The target was Sugar fermentation stimulation protein C-terminal domain-containing protein, from bacteria.

Target sequence: MRELLCRGKNCTLVENGIALFPDAVTARGLKHLVDFQQEIKGGHRAVMFYLIQRMDAEVFSPADMIDSAYSMELRKAVDNGLEILAYDVYLDLNKIYLNRKLPVRL

Starting minibinder sequence: QTRTLEQTVRHNGLEITIRLRIEPPDENGNRRVTLSVILKDANESDEEAERVRQRLVFPPGKSRFHLGSGPPSRPTVYPD

Predicted complex (target, then binder):
Amino acid sequence: MRELLCRGKNCTLVENGIALFPDAVTARGLKHLVDFQQEIKGGHRAVMFYLIQRMDAEVFSPADMIDSAYSMELRKAVDNGLEILAYDVYLDLNKIYLNRKLPVRL
Amino acid sequence: QTRTLEQTVRHNGLEITIRLRIEPPDENGNRRVTLSVILKDANESDEEAERVRQRLVFPPGKSRFHLGSGPPSRPTVYPD
């Protein structure tokens, strides 16, 4: 049976209009990427969702300068079939919505 | 009384729900909220997975998540 496997990440770092993840080295995040690749080999669909908690980004990229291992593994995972989504969000106590799907620049 | 706000979008066979669960103010006027993202394969039966979860505390008089513009900044996130 083919299943959907998803993980989500909060992204709050933006530099020069680029939303970046992670904001610190993340061994756990790296493990999630390795695990996704095994699940994709098993015939499952895998999606990484980045929730961009700012409205001043035009594009999402992995943070090469902060965690190069995560960035390399993300690129590898996408080459092997991981889907990436990045959406920014509007949030207040009266209204919430996903604003735009940001392009992803690997 | 607890309130729930949500929106669902569809992309590439996924249903993506963003949800804010808002608790009533506590004794100090603080509101605890839970922000969630839930993904569902629109072509499969009913399995949903909460994939992003964040807890925020809004003090009295604050009603908006801080959104950055200009130089790099981080939103204000209050712990549980």

All structures and binding effects described here were predicted by computation, not measured in a laboratory.

## Candidate 1

For the binder mutations Ile18 to Val, His66 to Asp and Gly68 to Lys, predicted binding held steady. On strand 2, the shorter valine kept the target's Ile96, Tyr97 and Leu98 but no longer reached Leu51 or Val89. In the binder's loop, Lys68 met the target's Asp56, while position 66 still had no lasting partner. The starting sequence remained the working design.

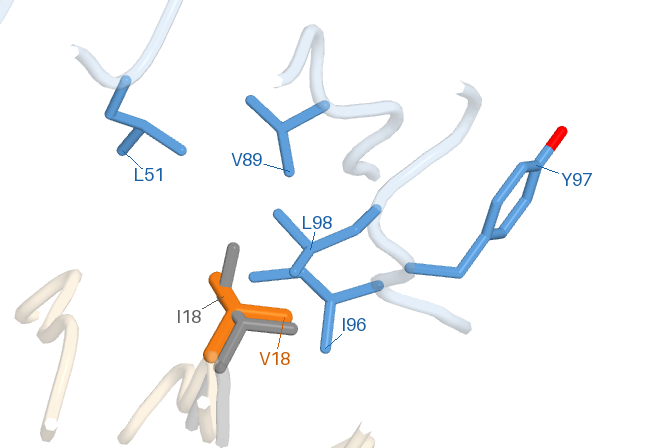
Ile18 to Val, with the old side chain gray, the new one orange, and target residues Leu51, Val89 and Ile96 through Leu98 blue. Only one of the repeated predictions is pictured each time, with dashes for its possible hydrogen bonds; a bond that most other predictions lack is treated as absent in the text.

## Candidate 2

Leu5 to Glu and Asn12 to Ser were modeled together and appeared to impair binding. On strand 1, Leu5 had rested against the target's Asn94 and Lys95, whereas glutamate only grazed the surface. In the following loop, serine lost asparagine's hydrogen bond to the target's Glu83. Either loss could have mattered, and both mutations were dropped.

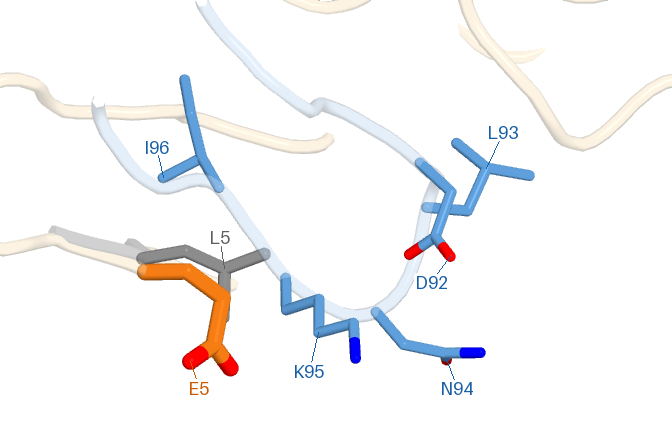
Leu5 to Glu beside target residues Asp92 through Ile96.

## Candidate 3

The variant with Ile18 to Val and His66 to Asp was predicted to bind about as tightly as the working design. Valine again gave up the target's Leu51 and Val89, suggesting those contacts were dispensable, and Asp66 found no stable partner. Neither was kept.

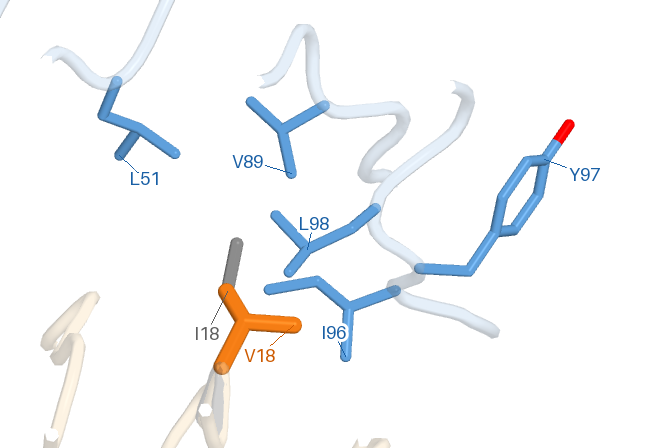
Ile18 to Val among the target's Leu51, Val89 and Ile96 through Leu98.

## Candidate 4

For Leu67 to Ala and Gly68 to Lys, predicted binding was higher. In the binder's loop, Leu67 had leaned on the target's Arg54. Alanine also reached the target's Thr12 and formed a backbone-to-backbone hydrogen bond with its Gln53. Where glycine had hardly made contact, the backbone of Lys68 bonded to the target's Arg54.

A smaller side chain at 67 plausibly let the loop settle closer. Lys68 had brought no gain in candidate 1, but alanine was never tried alone. Both entered the working design.

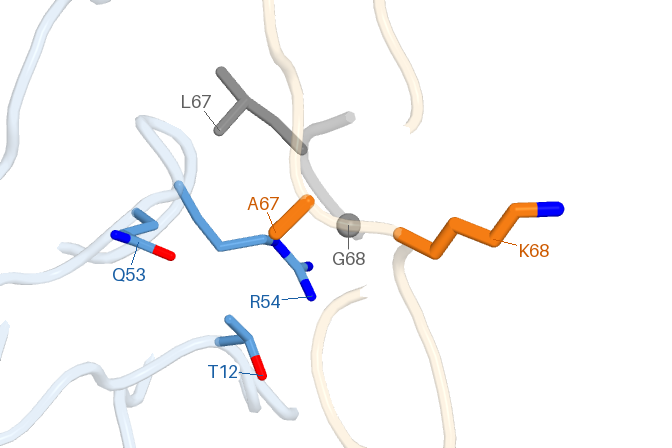
Leu67 to Ala and Gly68 to Lys near the target's Thr12, Gln53 and Arg54, with the old binder laid onto the new pose.

## Candidate 5

When modeled, Val9 to Ala with Leu14 to Arg appeared to impair binding severely. On strand 2, Leu14 had nestled against the target's Leu4, Arg45 and Val47. Arginine traded that packing for a salt bridge with the target's Glu83 and put a positive charge near its Arg45, probably a poor exchange. Position 9, on strand 1, made only glancing contact either way. The pair was discarded.

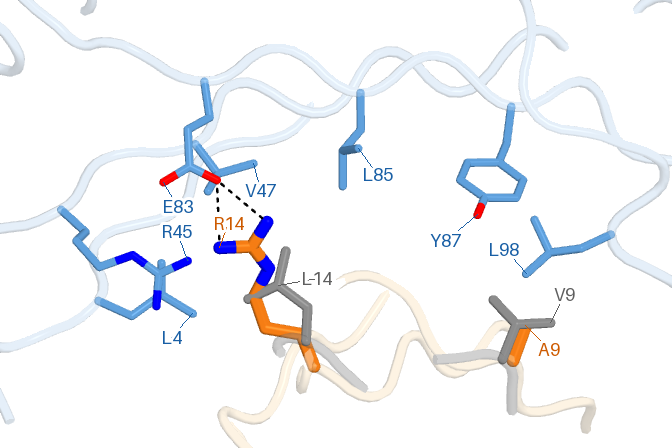
Leu14 to Arg and Val9 to Ala, with target residues including Leu4, Arg45, Val47, Glu83 and Leu98.

## Candidate 6

With Gln7 to Asn, Ile18 to Val and Phe65 to Tyr, the binder was expected to hold about as tightly as the working design. On strand 1, asparagine preserved glutamine's contact with the target's Tyr97 and its hydrogen bond to the Leu98 backbone. Valine again reached less far. The loop's new tyrosine added a hydrogen bond to the target's Gln53, but neighboring bonds disappeared. Nothing was carried forward.

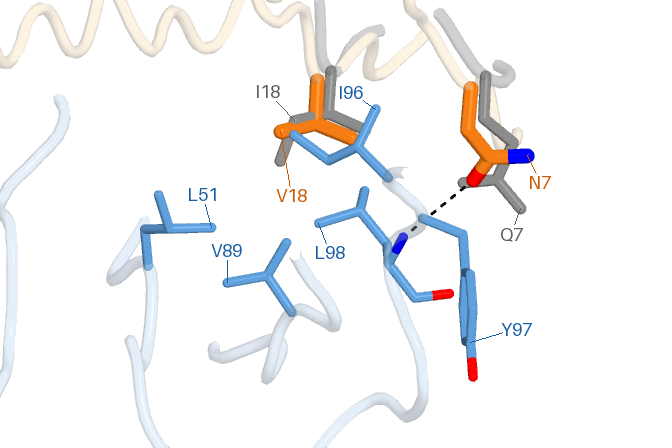
Ile18 to Val and Gln7 to Asn near the target's Leu51, Val89, Tyr97 and Leu98.

## Candidate 7

For Gln7 to Asn, Ile18 to Val and Glu44 to Lys, computed binding was steady. The strand mutations behaved as before, and loop position 44 only brushed the target's Arg2, whichever charge it carried. The working design stood.

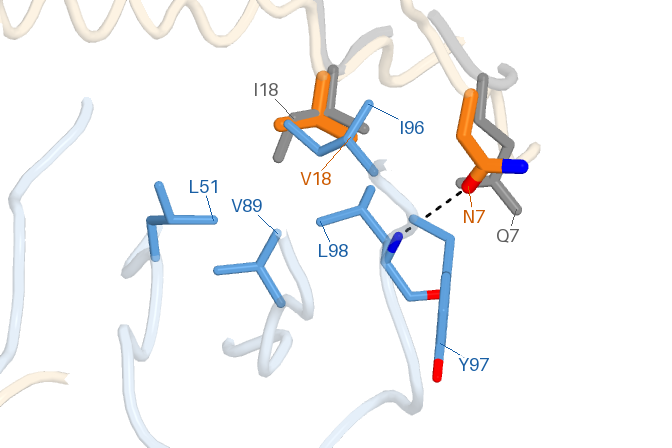
Gln7 to Asn and Ile18 to Val, with target residues including Ile96, Tyr97 and Leu98.

## Candidate 8

Modeling Leu14 to Phe with Leu39 to Tyr suggested much weaker binding. On strand 3, Leu39 had covered the target's Cys6 and Phe49. The binder now shifted, with Phe14 taking over that patch and Tyr39 moving to the target's Gly8, Lys9, Asn10 and Leu51. The rings may have been too bulky for the leucine sites, despite tyrosine's new hydrogen bonds. Both leucines stayed.

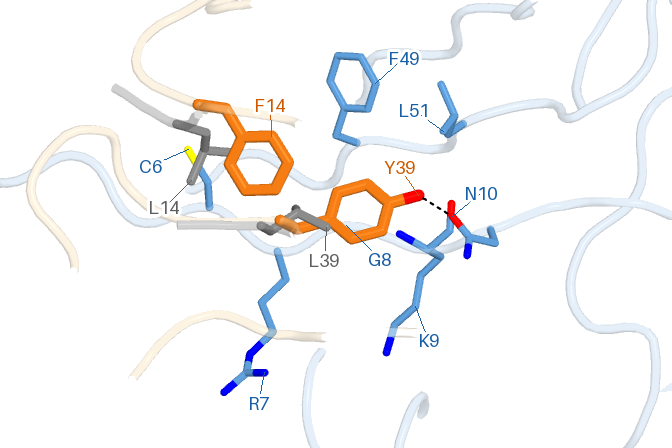
Leu39 to Tyr and Leu14 to Phe near the target's Cys6 through Asn10, Phe49 and Leu51, with the old binder laid onto the new pose.

## Candidate 9

The variant with Leu39 to Asp, Lys62 to Arg and Ala67 to Ile was predicted to bind far less tightly, and was dropped. No reliable bound structure emerged, so only the old contacts offered clues. Aspartate would have put a charge against the target's nonpolar Cys6 and Phe49, and isoleucine might have crowded the loop near its Gln53. The binder's Lys62 had made little contact.

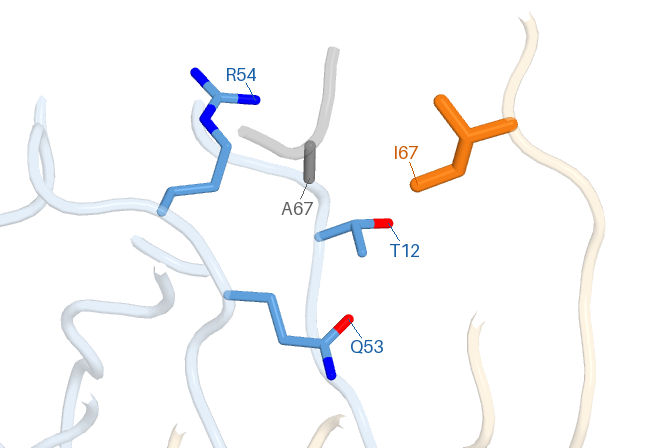
Ala67 to Ile near the target's Thr12, Gln53 and Arg54, with the variant laid onto the earlier pose.

## Candidate 10

For Leu5 to Tyr and Pro72 to Trp, predicted binding was much lower. Tyrosine kept the target's Asn94 but lost Lys95. In the loop, proline had skimmed the target's Asp23, and tryptophan found no lasting contact. Hydrogen bonds from the binder's Ser63 and Arg64 also vanished, though the contacts did not clearly explain so large a drop. Neither mutation was kept.

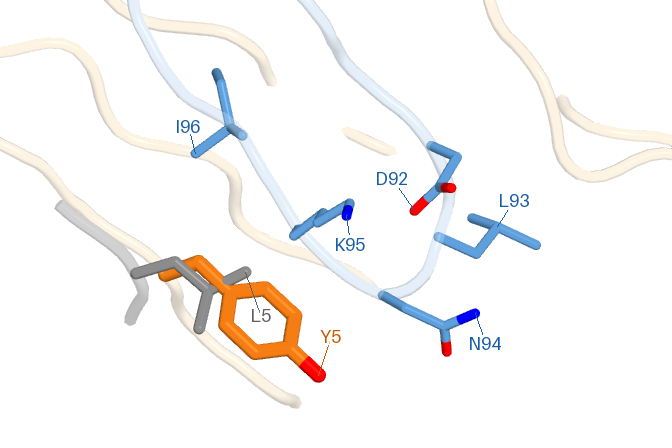
Leu5 to Tyr beside target residues Asp92 through Ile96.

## Candidate 11

Arg31 to Val, Glu44 to Lys and His66 to Asp were modeled together and appeared to enhance binding. On strand 3, valine packed against the target's Leu93, a nonpolar partner that arginine had only grazed. Lys44 hydrogen-bonded to the backbone of the target's Arg2. Asp66 lightly touched the target's Gln53 through Met55, while the binder's Lys68 gained a salt bridge with the target's Asp56.

Lys44 and Asp66 had brought no gain in earlier combinations, but no candidate isolated Val31. All three joined the working design.

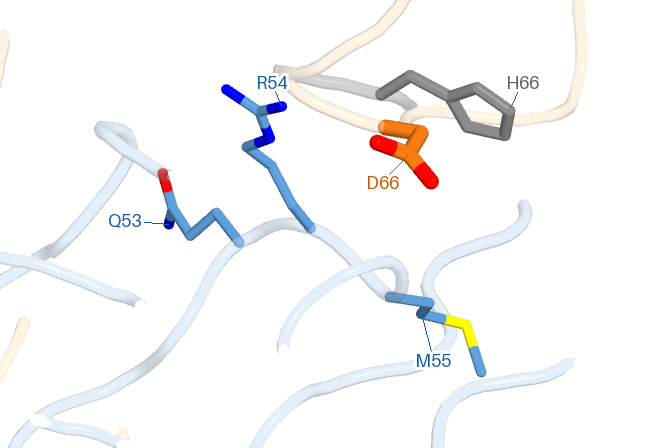
His66 to Asp beside the target's Gln53, Arg54 and Met55.

## Candidate 12

The Gln7 to Asn and Phe65 to Tyr variant was expected to bind about as tightly as the new working design. Asparagine again stood in for glutamine. Tyrosine kept phenylalanine's hold on the target's Gln53 and Leu91, and its added hydrogen bond to Gln53 brought no evident benefit. Both were set aside.

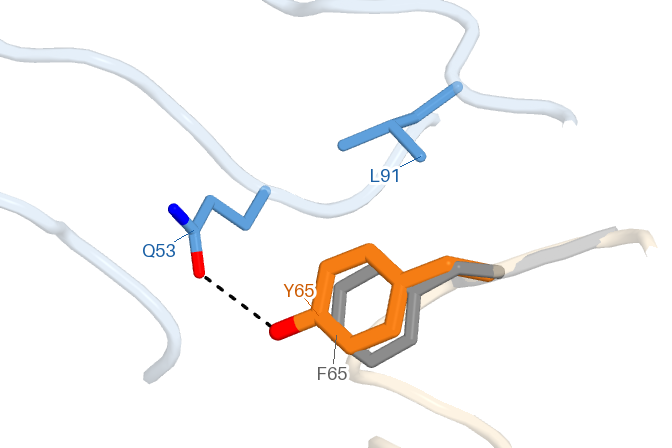
Phe65 to Tyr with the target's Gln53 and Leu91.

## Candidate 13

For Gln7 to Asn and Ile18 to Val, predicted binding stayed level. Both shorter side chains still engaged the target's Tyr97 and Leu98, which may be why losing its Leu51 and Val89 from the valine's reach was tolerated. The working design was unchanged.

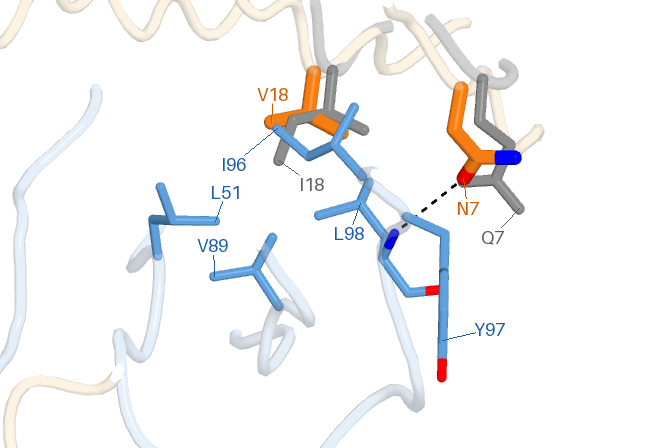
Ile18 to Val and Gln7 to Asn beside the target's Leu51, Val89 and Ile96 through Leu98.

## Candidate 14

In the model, Glu6 to Ile with Lys44 to Leu appeared to weaken binding sharply, and the binder could not be placed with confidence. On strand 1, Glu6 had scarcely touched the target's Ile96. Leucine's side chain could not have replaced lysine's hydrogen bond to the target's Arg2, but earlier designs had managed without it, so the drop remained unexplained. The pair was rejected.

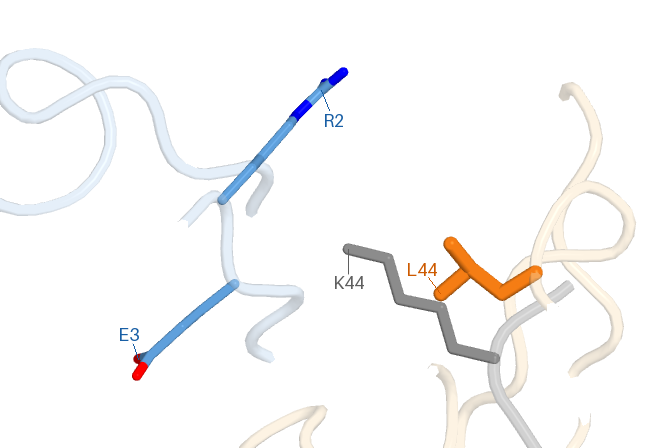
Lys44 to Leu near the target's Arg2 and Glu3.

## Candidate 15

With Lys62 to Val and Phe65 to Tyr, predicted affinity roughly matched the working design's. Loop position 62 only brushed the target's Leu93 either way. Tyrosine again bonded to the target's Gln53, while the binder's Arg64 lost a hydrogen bond. Neither mutation was adopted.

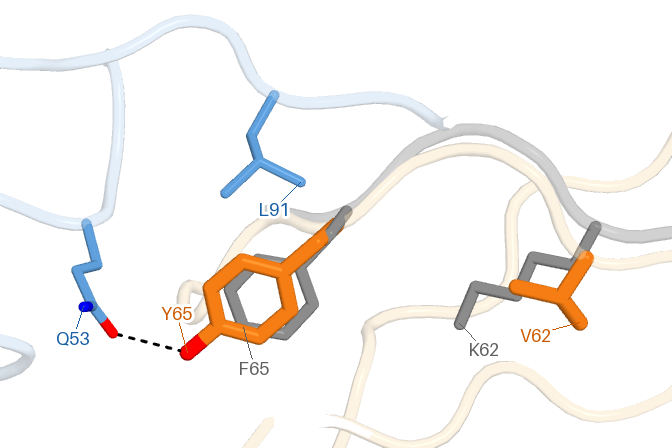
Phe65 to Tyr and Lys62 to Val, with the target's Gln53 and Leu91.

## Candidate 16

For Gln7 to Asn and Pro71 to Asp, computed binding was steady. The shorter amide still reached the backbone of the target's Leu98, and loop position 71 had no stable target contact before or after. Neither was kept.

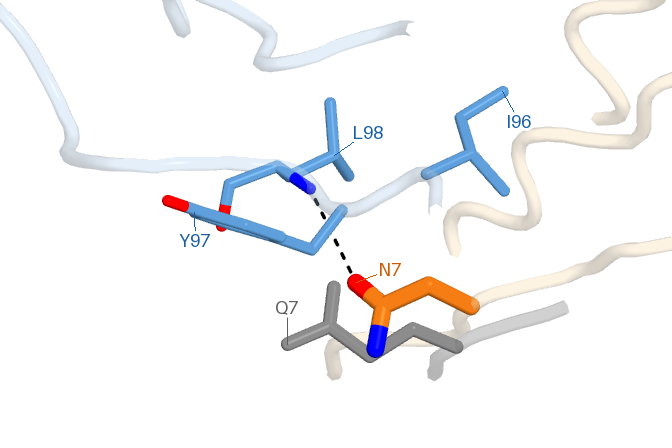
Gln7 to Asn beside the target's Ile96, Tyr97 and Leu98.

## The resulting design

Candidate 11 was the best overall, with a confidently modeled interface and better predicted binding than the start. It carried Arg31 to Val, Glu44 to Lys, His66 to Asp, Leu67 to Ala and Gly68 to Lys.

Final sequence: QTRTLEQTVRHNGLEITIRLRIEPPDENGNVRVTLSVILKDANKSDEEAERVRQRLVFPPGKSRFDAKSGPPSRPTVYPD

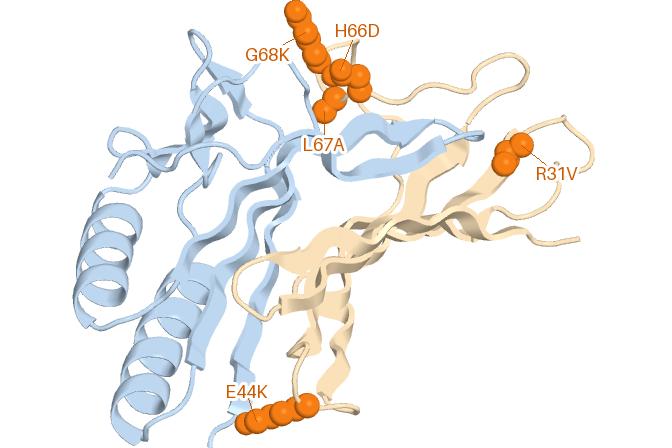
The final complex, with the target pale blue, the binder pale orange and the mutated side chains as orange spheres.

## What this target wants

The predictions favored a nonpolar binder face, with Leu14, Ile16, Ile18, Leu20, Val37 and Leu39 covering target strands around Val47, Phe49, Leu51 and Leu98. Beside it, the binder's Ser63, Phe65 and Ala67 made backbone hydrogen bonds to the target's Leu93, Leu91 and Gln53.

Predicted gains came in groups: a small residue at binder position 67 with lysine at 68, then valine at 31 with lysine at 44 and aspartate at 66. Either amide suited position 7, isoleucine or valine suited 18, and phenylalanine or tyrosine suited 65.

The predictions disfavored charged or aromatic replacements for the binder's Leu5, Leu14 and Leu39, although each was tested alongside other mutations. They also argued against making positions 6 and 44 nonpolar together.